Designing an antibody Fv against a DUF4377 domain-containing protein

Let us begin with an aspartate. It sits in a loop of our target, a DUF4377 domain-containing protein, beside strands rich in aromatic and acidic side chains, and the antibody's heavy-chain loops gather around it. Every structure and every effect on binding described here is computed, not measured.

Here is the target: MKAFILLFTLASLGFTKITQETVTMKASFDGFEDGYYYFTDEEDNNFYFETISKEAAEKYNLLEDEFIGETFEVTYKIETKTDENDEEYESYSIVKLQLIEEE

Here is the starting Fv: VH: EVQLVQSGAEVKKPGESLKISCKGSGYTFTDYFIGWVRQMPGKGLEWMGIIDAGDSYIRYSPSFQGQVTISADKSITTAYLQWSSLKASDTAMYYCARASPHDPHRFDHWGQGTLVTVSS VL: DIVMTQTPLSSPVTLGQPASISCRSSQSVKIVQKGDLLYWLQQRPGQPPRLLIYEATKRESGVPDRFSGSGAGTDFTLKISRVEAEDVGVYYCMQGLRSPITFGGGTKVEIK

A model of the two together, with the target as the first chain:
């Protein structure tokens, strides 16, 4: 029973896409602070990302204030990593960014 | 064993410079952030800023931007807090604290503090 | 800046009795990937701060299980189930979502 409930919980988290947990969302850039890239979606949910792909970083310099407040289509992935104490954690990284221009 | 050992207490006059240190040991220094926290006598805690010990990325609290300099020397696993010209209002206890790279504000280890006294 | 408001200012407690400390943030400190970036620190007299709770509810390694954190969004609570003499000190909440990182004003726990 407990194992069955655990499987149901994992399935309801939407792991149908399996091998690559790539997600795309629309969000505004809040800034790069303390090693993280911060975004807020249209529902005021806060997100942060630990790393950014070279492609996205070369396209948009998020280390400066130029893009704060701008809206992007953000594509990110989730990886399970292990720290130096053998503890697992989830790492969120930006794979692709596309600026969304308003008229 | 993770340790943060700070330099000793300082007694200074207004206008003098000062550089205090925080030496980390027992872990990979360049993988972690070092934060600085001020506690004025009888008061609460104030975040001053943070440095990534690996790449020297620095973020200051607006209240301390331009007032202090945060730096690190990774070859001796040491972070620094520096004033070019001390004021009497800089009299306080100063703490350094280590934070994990995947939770940069989870200050899991703290130095013993450095008391700085600035009096005319 | 996110303002952190603690109550009470002072919490005198009889040994062995519970203590409860409230912290309210001026805006949400939740991040989707981790939950609430809310931390509780203990500062014993003459000592540096010590991390007790991270992510609002998770105990740091080595922290006794009589300490527990609860709450979400903007309202958070630190509870000490049975206060011991070594629990005397000042307790601070801290948010880690937005620079500048801000602390509550502190709650002094003392034995009456």
């Amino acid at each position: 029973m407990k194992a069955f409930i655990l499987l149901f919980t994992l399935a309801s988290l939407g792991f149908t896409k399996i091998t690559q947990e790539t997600v795309t969302m629309k969000a505004s850039f809040d800034g790069f602070e303390d090693g993280y890239y911060y975004f807020t979606d249209e529902e005021d949910n806060n997100f942060y990302f630990e790393t950014i792909s070279k492609e996205a970083a070369e396209k948009y310099n998020l280390l400066e204030d130029e893009f704060i407040g701008e809206t992007f289509e953000v594509t990110y992935k989730i990886e399970t990593k292990t720290d130096e104490n053998d503890e697992e954690y989830e790492s969120y990284s930006i794979v692709k960014l596309q600026l969304i221009e308003e008229e | 064993e993770v340790q943060l050992v700070q330099s000793g207490a300082e007694v200074k006059k207004p206008g003098e410079s000062l550089k205090i240190s925080c030496k980390g040991s027992g872990y990979t220094f360049t993988d972690y952030f070092i934060g600085w926290v001020r506690q004025m006598p009888g008061k609460g805690l104030e975040w001053m800023g943070i440095i990534d010990a690996g790449d020297s990325y620095i973020r200051y609290s607006p209240s301390f931007q331009g007032q202090v300099t945060i730096s690190a020397d990774k070859s001796i696993t040491t972070a620094y807090l520096q004033w070019s010209s001390l004021k009497a209002s800089d009299t306080a206890m100063y703490y350094c604290a280590r934070a994990s790279p995947h939770d940069p504000h989870r200050f899991d280890h703290w130095g013993q503090g450095t008391l700085v006294t600035v009096s005319s | 800046d996110i303002v952190m408001t603690q109550t009470p200012l002072s919490s005198p407690v009889t040994l062995g009795q519970p203590a409860s400390i409230s912290c309210r943030s001026s805006q949400s400190v939740k991040i989707v990937q981790k939950g609430d970036l809310l931390y509780w620190l203990q500062q014993r007299p003459g000592q540096p701060p010590r991390l007790l709770i991270y992510e609002a509810t998770k105990r740091e390694s080595g922290v006794p299980d009589r300490f527990s954190g609860s709450g979400a969004g903007t309202d958070f609570t630190l509870k000490i189930s049975r206060v011991e003499a070594e629990d005397v000190g000042v307790y601070y909440c801290m948010q880690g979502l937005r620079s500048p990182i801000t602390f509550g004003g502190g709650t002094k726990v003392e034995i009456k």

Numbering runs sequentially along each chain and follows no antibody scheme. Binder residues are labelled heavy or light, and our aspartate is the target's D34. Each variant is compared with the working design, the best so far, and only edits that improve on it are carried forward.

We start in heavy CDR3, with H to Y at position 102 and P to M at position 104. Predicted binding is impaired. In the working design, the histidine rests against target Y89 and hydrogen-bonds through its backbone to target Y36, against which the proline lies. The variant cannot be placed reliably, so we cannot see what becomes of these contacts.

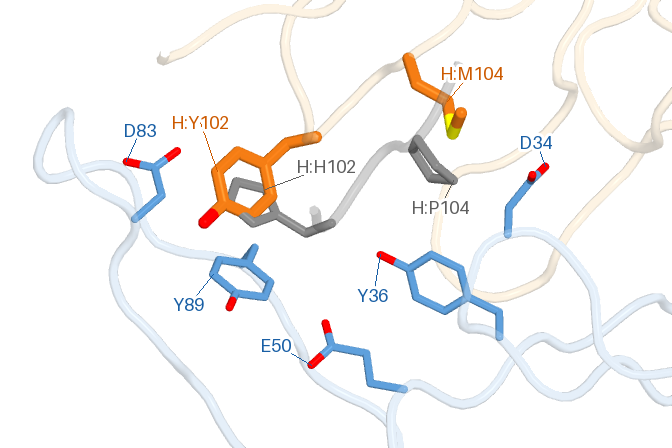
Heavy H to Y at position 102 and P to M at position 104, with old side chains gray, new ones orange, and target residues including Y36 and Y89 blue. The close-ups each come from a single predicted structure, whose polar contacts are dashed; the description keeps to bonds found in a majority of the models.

Next come T to Y at heavy position 28 and Q to N at light position 33. Following these edits, the binder is expected to hold the target less tightly. The threonine only grazes target E84, whereas the glutamine nestles against target F47, Y48 and Y92 and hydrogen-bonds to the Y48 backbone. A shorter amide might not reach, but without a trustworthy pose or separate edits, that is a guess.

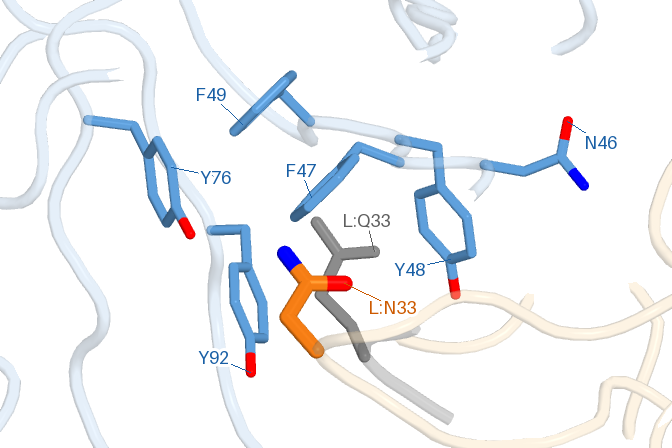
Light Q to N at position 33, among target F47, Y48 and Y92.

In light CDR3, we try L to M at position 97 and R to H at position 98. Modelled affinity stays about level. Methionine leans on target N46 as leucine does. Histidine gives up arginine's salt bridge to target D30 and hydrogen bond to N46, and merely brushes E33. Either those bonds contribute little here, or methionine compensates.

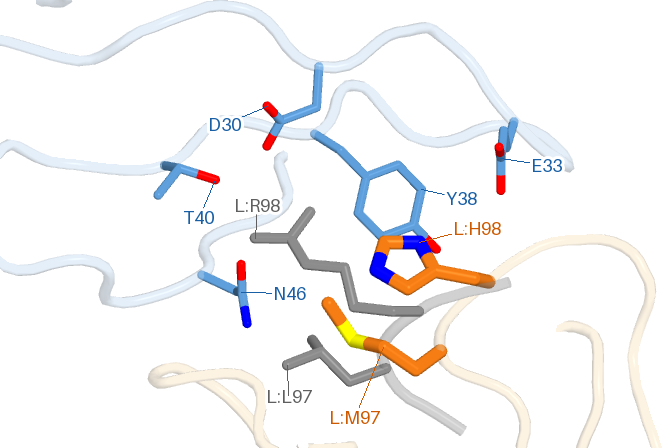
Light L to M at position 97 and R to H at position 98, near target D30, E33 and N46.

Now take L to V at light position 97, alone. In the prediction, this seems to hurt binding. Valine is shorter and branches closer to the backbone, so it may miss leucine's contact with target N46, though no dependable structure confirms this.

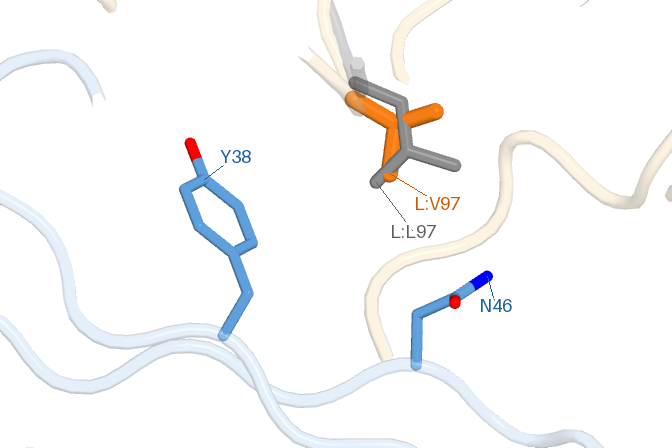
Light L to V at position 97, beside target Y38 and N46.

Back on the heavy chain, we pair F to I at position 33 with H to F at position 102. Computed binding is impaired. The original phenylalanine lies against target D34, and the histidine engages target Y36 and Y89. The new pose is uncertain, and either edit could be responsible.

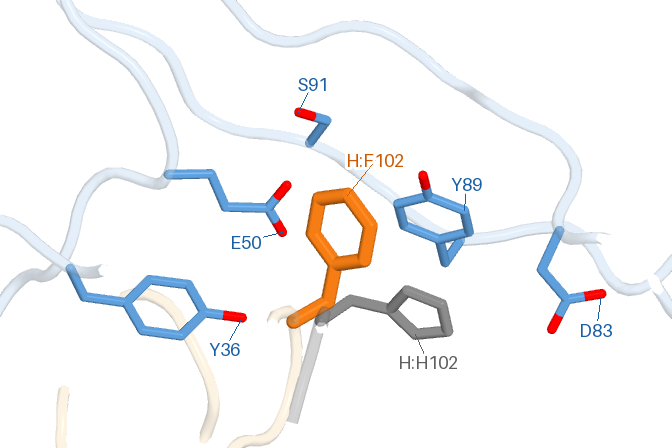
Heavy H to F at position 102, with the variant laid onto the earlier pose near target Y36, D83 and Y89.

Consider L to F at light position 97. Following this edit, the binder is predicted to grip more tightly, and this becomes the working design. The residue still meets target N46, and its backbone now hydrogen-bonds to target Y38. Next door, light R98 trades its hydrogen bond to N46 for contact with Y38. Given the valine result, I infer that a larger side chain fills this spot better.

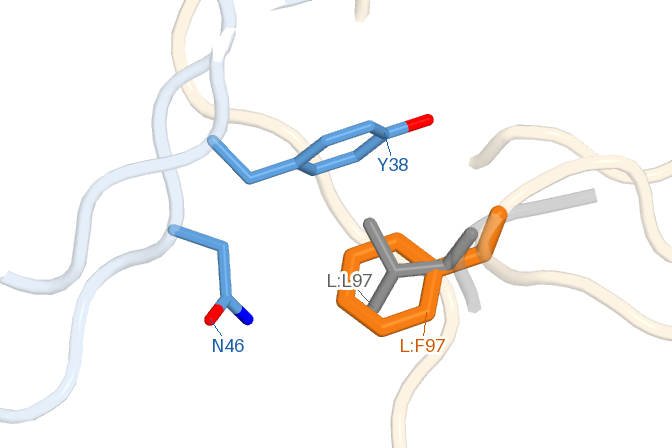
Light L to F at position 97, beside target Y38 and N46.

Now we combine D to Y at heavy position 31 with S to Y at light position 99. The model shows a loss in affinity. The heavy tyrosine removes a negative charge near target E84, touches D83, E84 and N85, and hydrogen-bonds to D83. But the serine's hydrogen bonds to target E33 and D34 disappear, as does the bond from heavy H102 to target Y36. The losses apparently outweigh the gains.

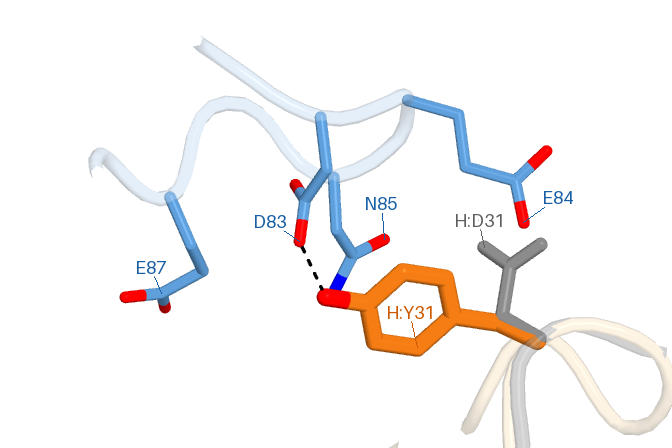
Heavy D to Y at position 31, with the old binder laid onto the new pose near target D83, E84 and N85.

The next variant has P to K at heavy position 101 and K to H at light position 30. By prediction, this seems to help binding greatly, and we keep both. Each position retains its backbone hydrogen bond, to target Y36 and N46 respectively. The gains lie elsewhere: heavy R59 forms a salt bridge with target D34 and bonds to the F32 backbone, while the backbone of heavy T28 reaches target E84. Perhaps the interface settles differently, but neither edit can take sole credit.

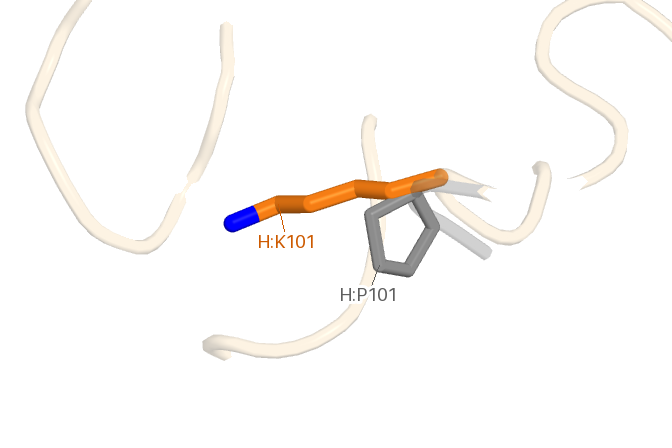
Heavy P to K at position 101, with no target residue close enough to draw.

Then come D to Y at heavy position 52 and S to A at heavy position 100. Predicted binding is improved, and both join the working design. Neither position steadily touches the target, before or after. Heavy H102 gains a hydrogen bond to target D83 and heavy R106 a salt bridge to target E87, while heavy Y32 and light H30 lose hydrogen bonds. Shedding a negative charge may suit this acidic target, but direct contacts offer no explanation.

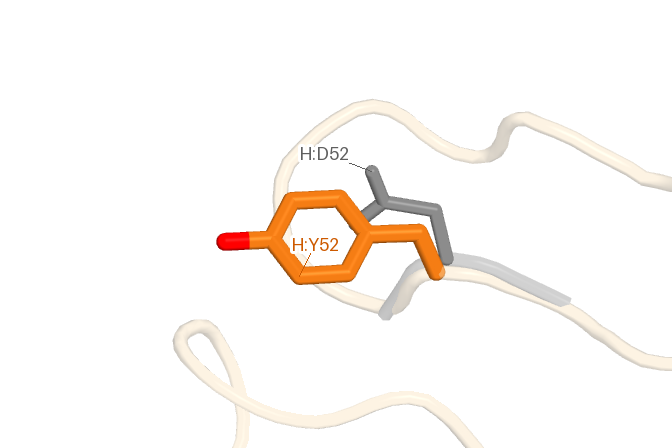
Heavy D to Y at position 52, with no target residue near enough to appear.

On the light chain, we try K to Y at position 34 and R to N at position 98. The binder is expected to hold far less tightly. Tyrosine makes fuller contact with target Y48 than lysine does. Asparagine, however, surrenders the arginine's salt bridge to target E33, its bond to the D30 backbone and its contact with Y38. Heavy R59 also loses its bridge to target D34. Since histidine is tolerated at light 98 in an earlier setting, I hesitate to blame the arginine's removal alone.

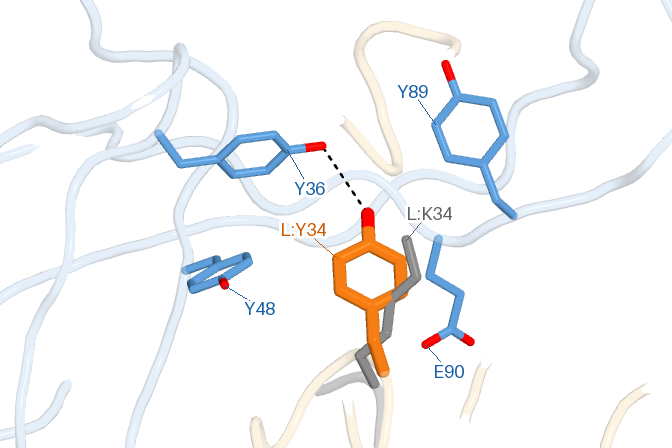
Light K to Y at position 34, near target Y36, Y48 and Y89.

Take P to H at heavy position 104, with the reversion F to L at light position 97. After these edits, computed affinity falls. Histidine extends proline's contact with target Y36 to D34 and Y48, and hydrogen-bonds to Y38. Leucine keeps phenylalanine's contacts, including the backbone bond, although light I31 parts from target Y38. The contacts do not readily explain the drop, but it fits the earlier preference for phenylalanine.

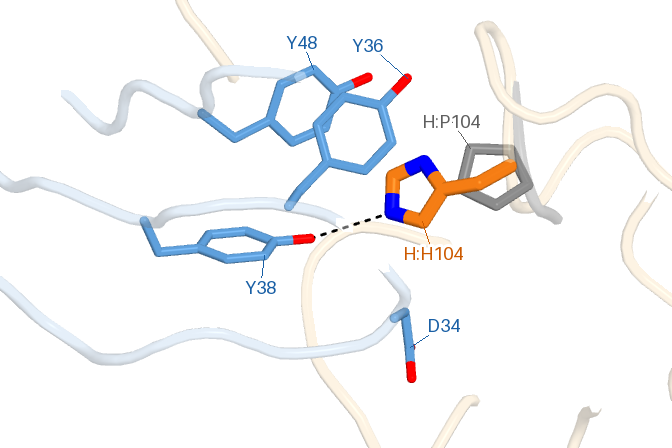
Heavy P to H at position 104, among target D34, Y36, Y38 and Y48.

Next are I to K at heavy position 50 and V to T at light position 32. In the model, this seems to hurt binding badly. Lysine forms a salt bridge with target D34, which isoleucine scarcely reaches, but heavy R59 loses its own bridge there and pairs with target E33. Threonine adds a bond to the backbone of target N46 but lacks valine's contact with N45. The lysine may be displacing a better partner, or the light position may need to stay nonpolar.

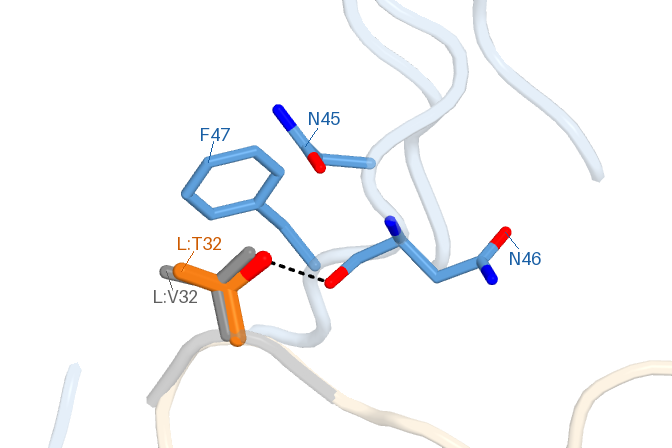
Light V to T at position 32, beside target N45, N46 and F47.

Within the heavy chain, we make Y to K at position 27 and K to F at position 101. Predicted binding is severely impaired. The faint contact from position 27 to target E84 vanishes, along with heavy T28's bond to that residue. Phenylalanine settles against target G35 and E50 without the backbone bond to Y36 that both proline and lysine make, suggesting a displaced loop.

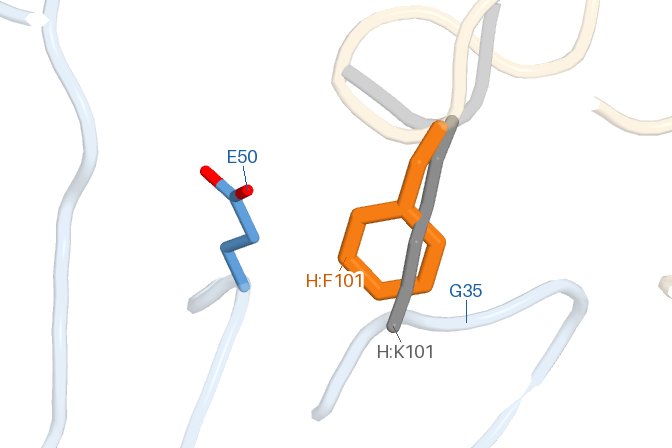
Heavy K to F at position 101, near target G35 and E50.

We revisit an earlier pair of positions, with D to S at heavy position 31 and S to Y at light position 99. Following these edits, the binder is predicted to bind much less tightly. The heavy serine removes the like charge near target E84. The light tyrosine still hydrogen-bonds to target D34, but the backbone bond to E33 goes, as does heavy R59's bridge to D34. This tyrosine appears in both variants, so I suspect crowding, though it is never tested alone.

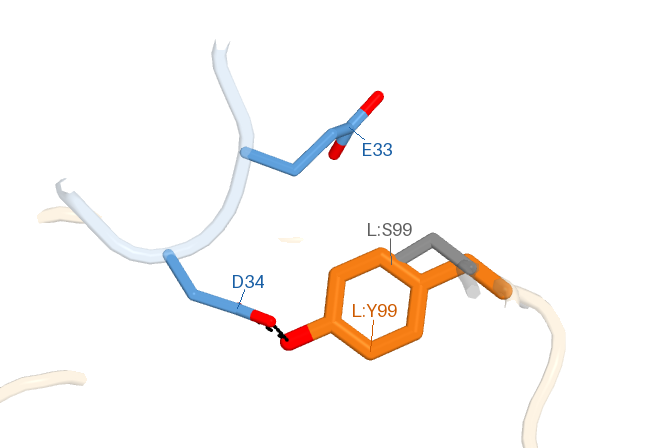
Light S to Y at position 99, beside target E33 and D34.

Now consider H to K at heavy position 105 and Y to H at light framework position 54. Modelled affinity is roughly on a par with the working design, which stays. Lysine replaces histidine's hydrogen bond to target D34 with a salt bridge, while the light edit loses a hydrogen bond to target E87. The effects may cancel, or both may be small.

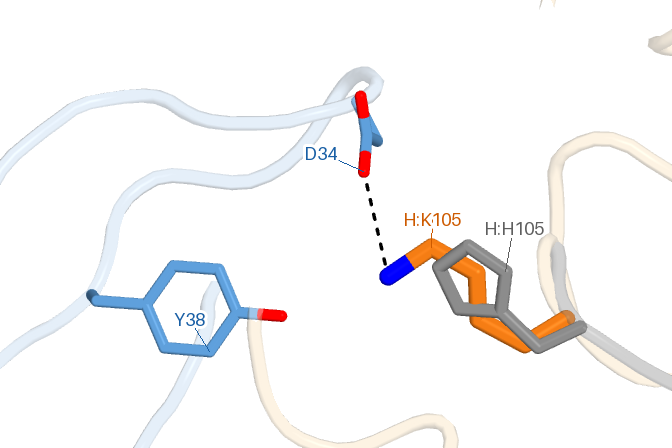
Heavy H to K at position 105, near target D34 and Y38.

The best design therefore carries heavy Y52, A100 and K101 with light H30 and F97. Its interface is confidently modelled, and it is predicted to bind far better than the start.

Here is its sequence: VH: EVQLVQSGAEVKKPGESLKISCKGSGYTFTDYFIGWVRQMPGKGLEWMGIIYAGDSYIRYSPSFQGQVTISADKSITTAYLQWSSLKASDTAMYYCARAAKHDPHRFDHWGQGTLVTVSS VL: DIVMTQTPLSSPVTLGQPASISCRSSQSVHIVQKGDLLYWLQQRPGQPPRLLIYEATKRESGVPDRFSGSGAGTDFTLKISRVEAEDVGVYYCMQGFRSPITFGGGTKVEIK

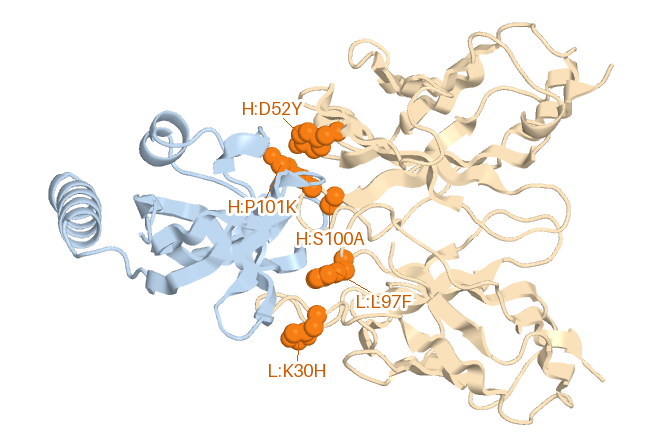
The whole final complex, with the target pale blue, the binder pale orange, and side chains that differ from the start as orange spheres.

So what does this target want? Around its E33 and D34, the predictions favor aromatic rings at heavy 33 and 57, arginines at heavy 59 and light 98, a small serine at light 99, and histidine or perhaps lysine at heavy 105. Along the target strand from N45 to Y48, they favor nonpolar side chains at light 31 and 32, glutamine at light 33 and, on the clearest evidence, phenylalanine over leucine or valine at light 97. At target Y36, they favor a heavy CDR3 that offers backbone hydrogen bonds from K101 and H102, with P104 alongside.

Though the evidence comes from paired edits, the predictions argue against bulky rings at light 99 and heavy 101, and against a rival lysine at heavy 50. Above all, they favor preserving the network around target D34 over adding contacts at its expense.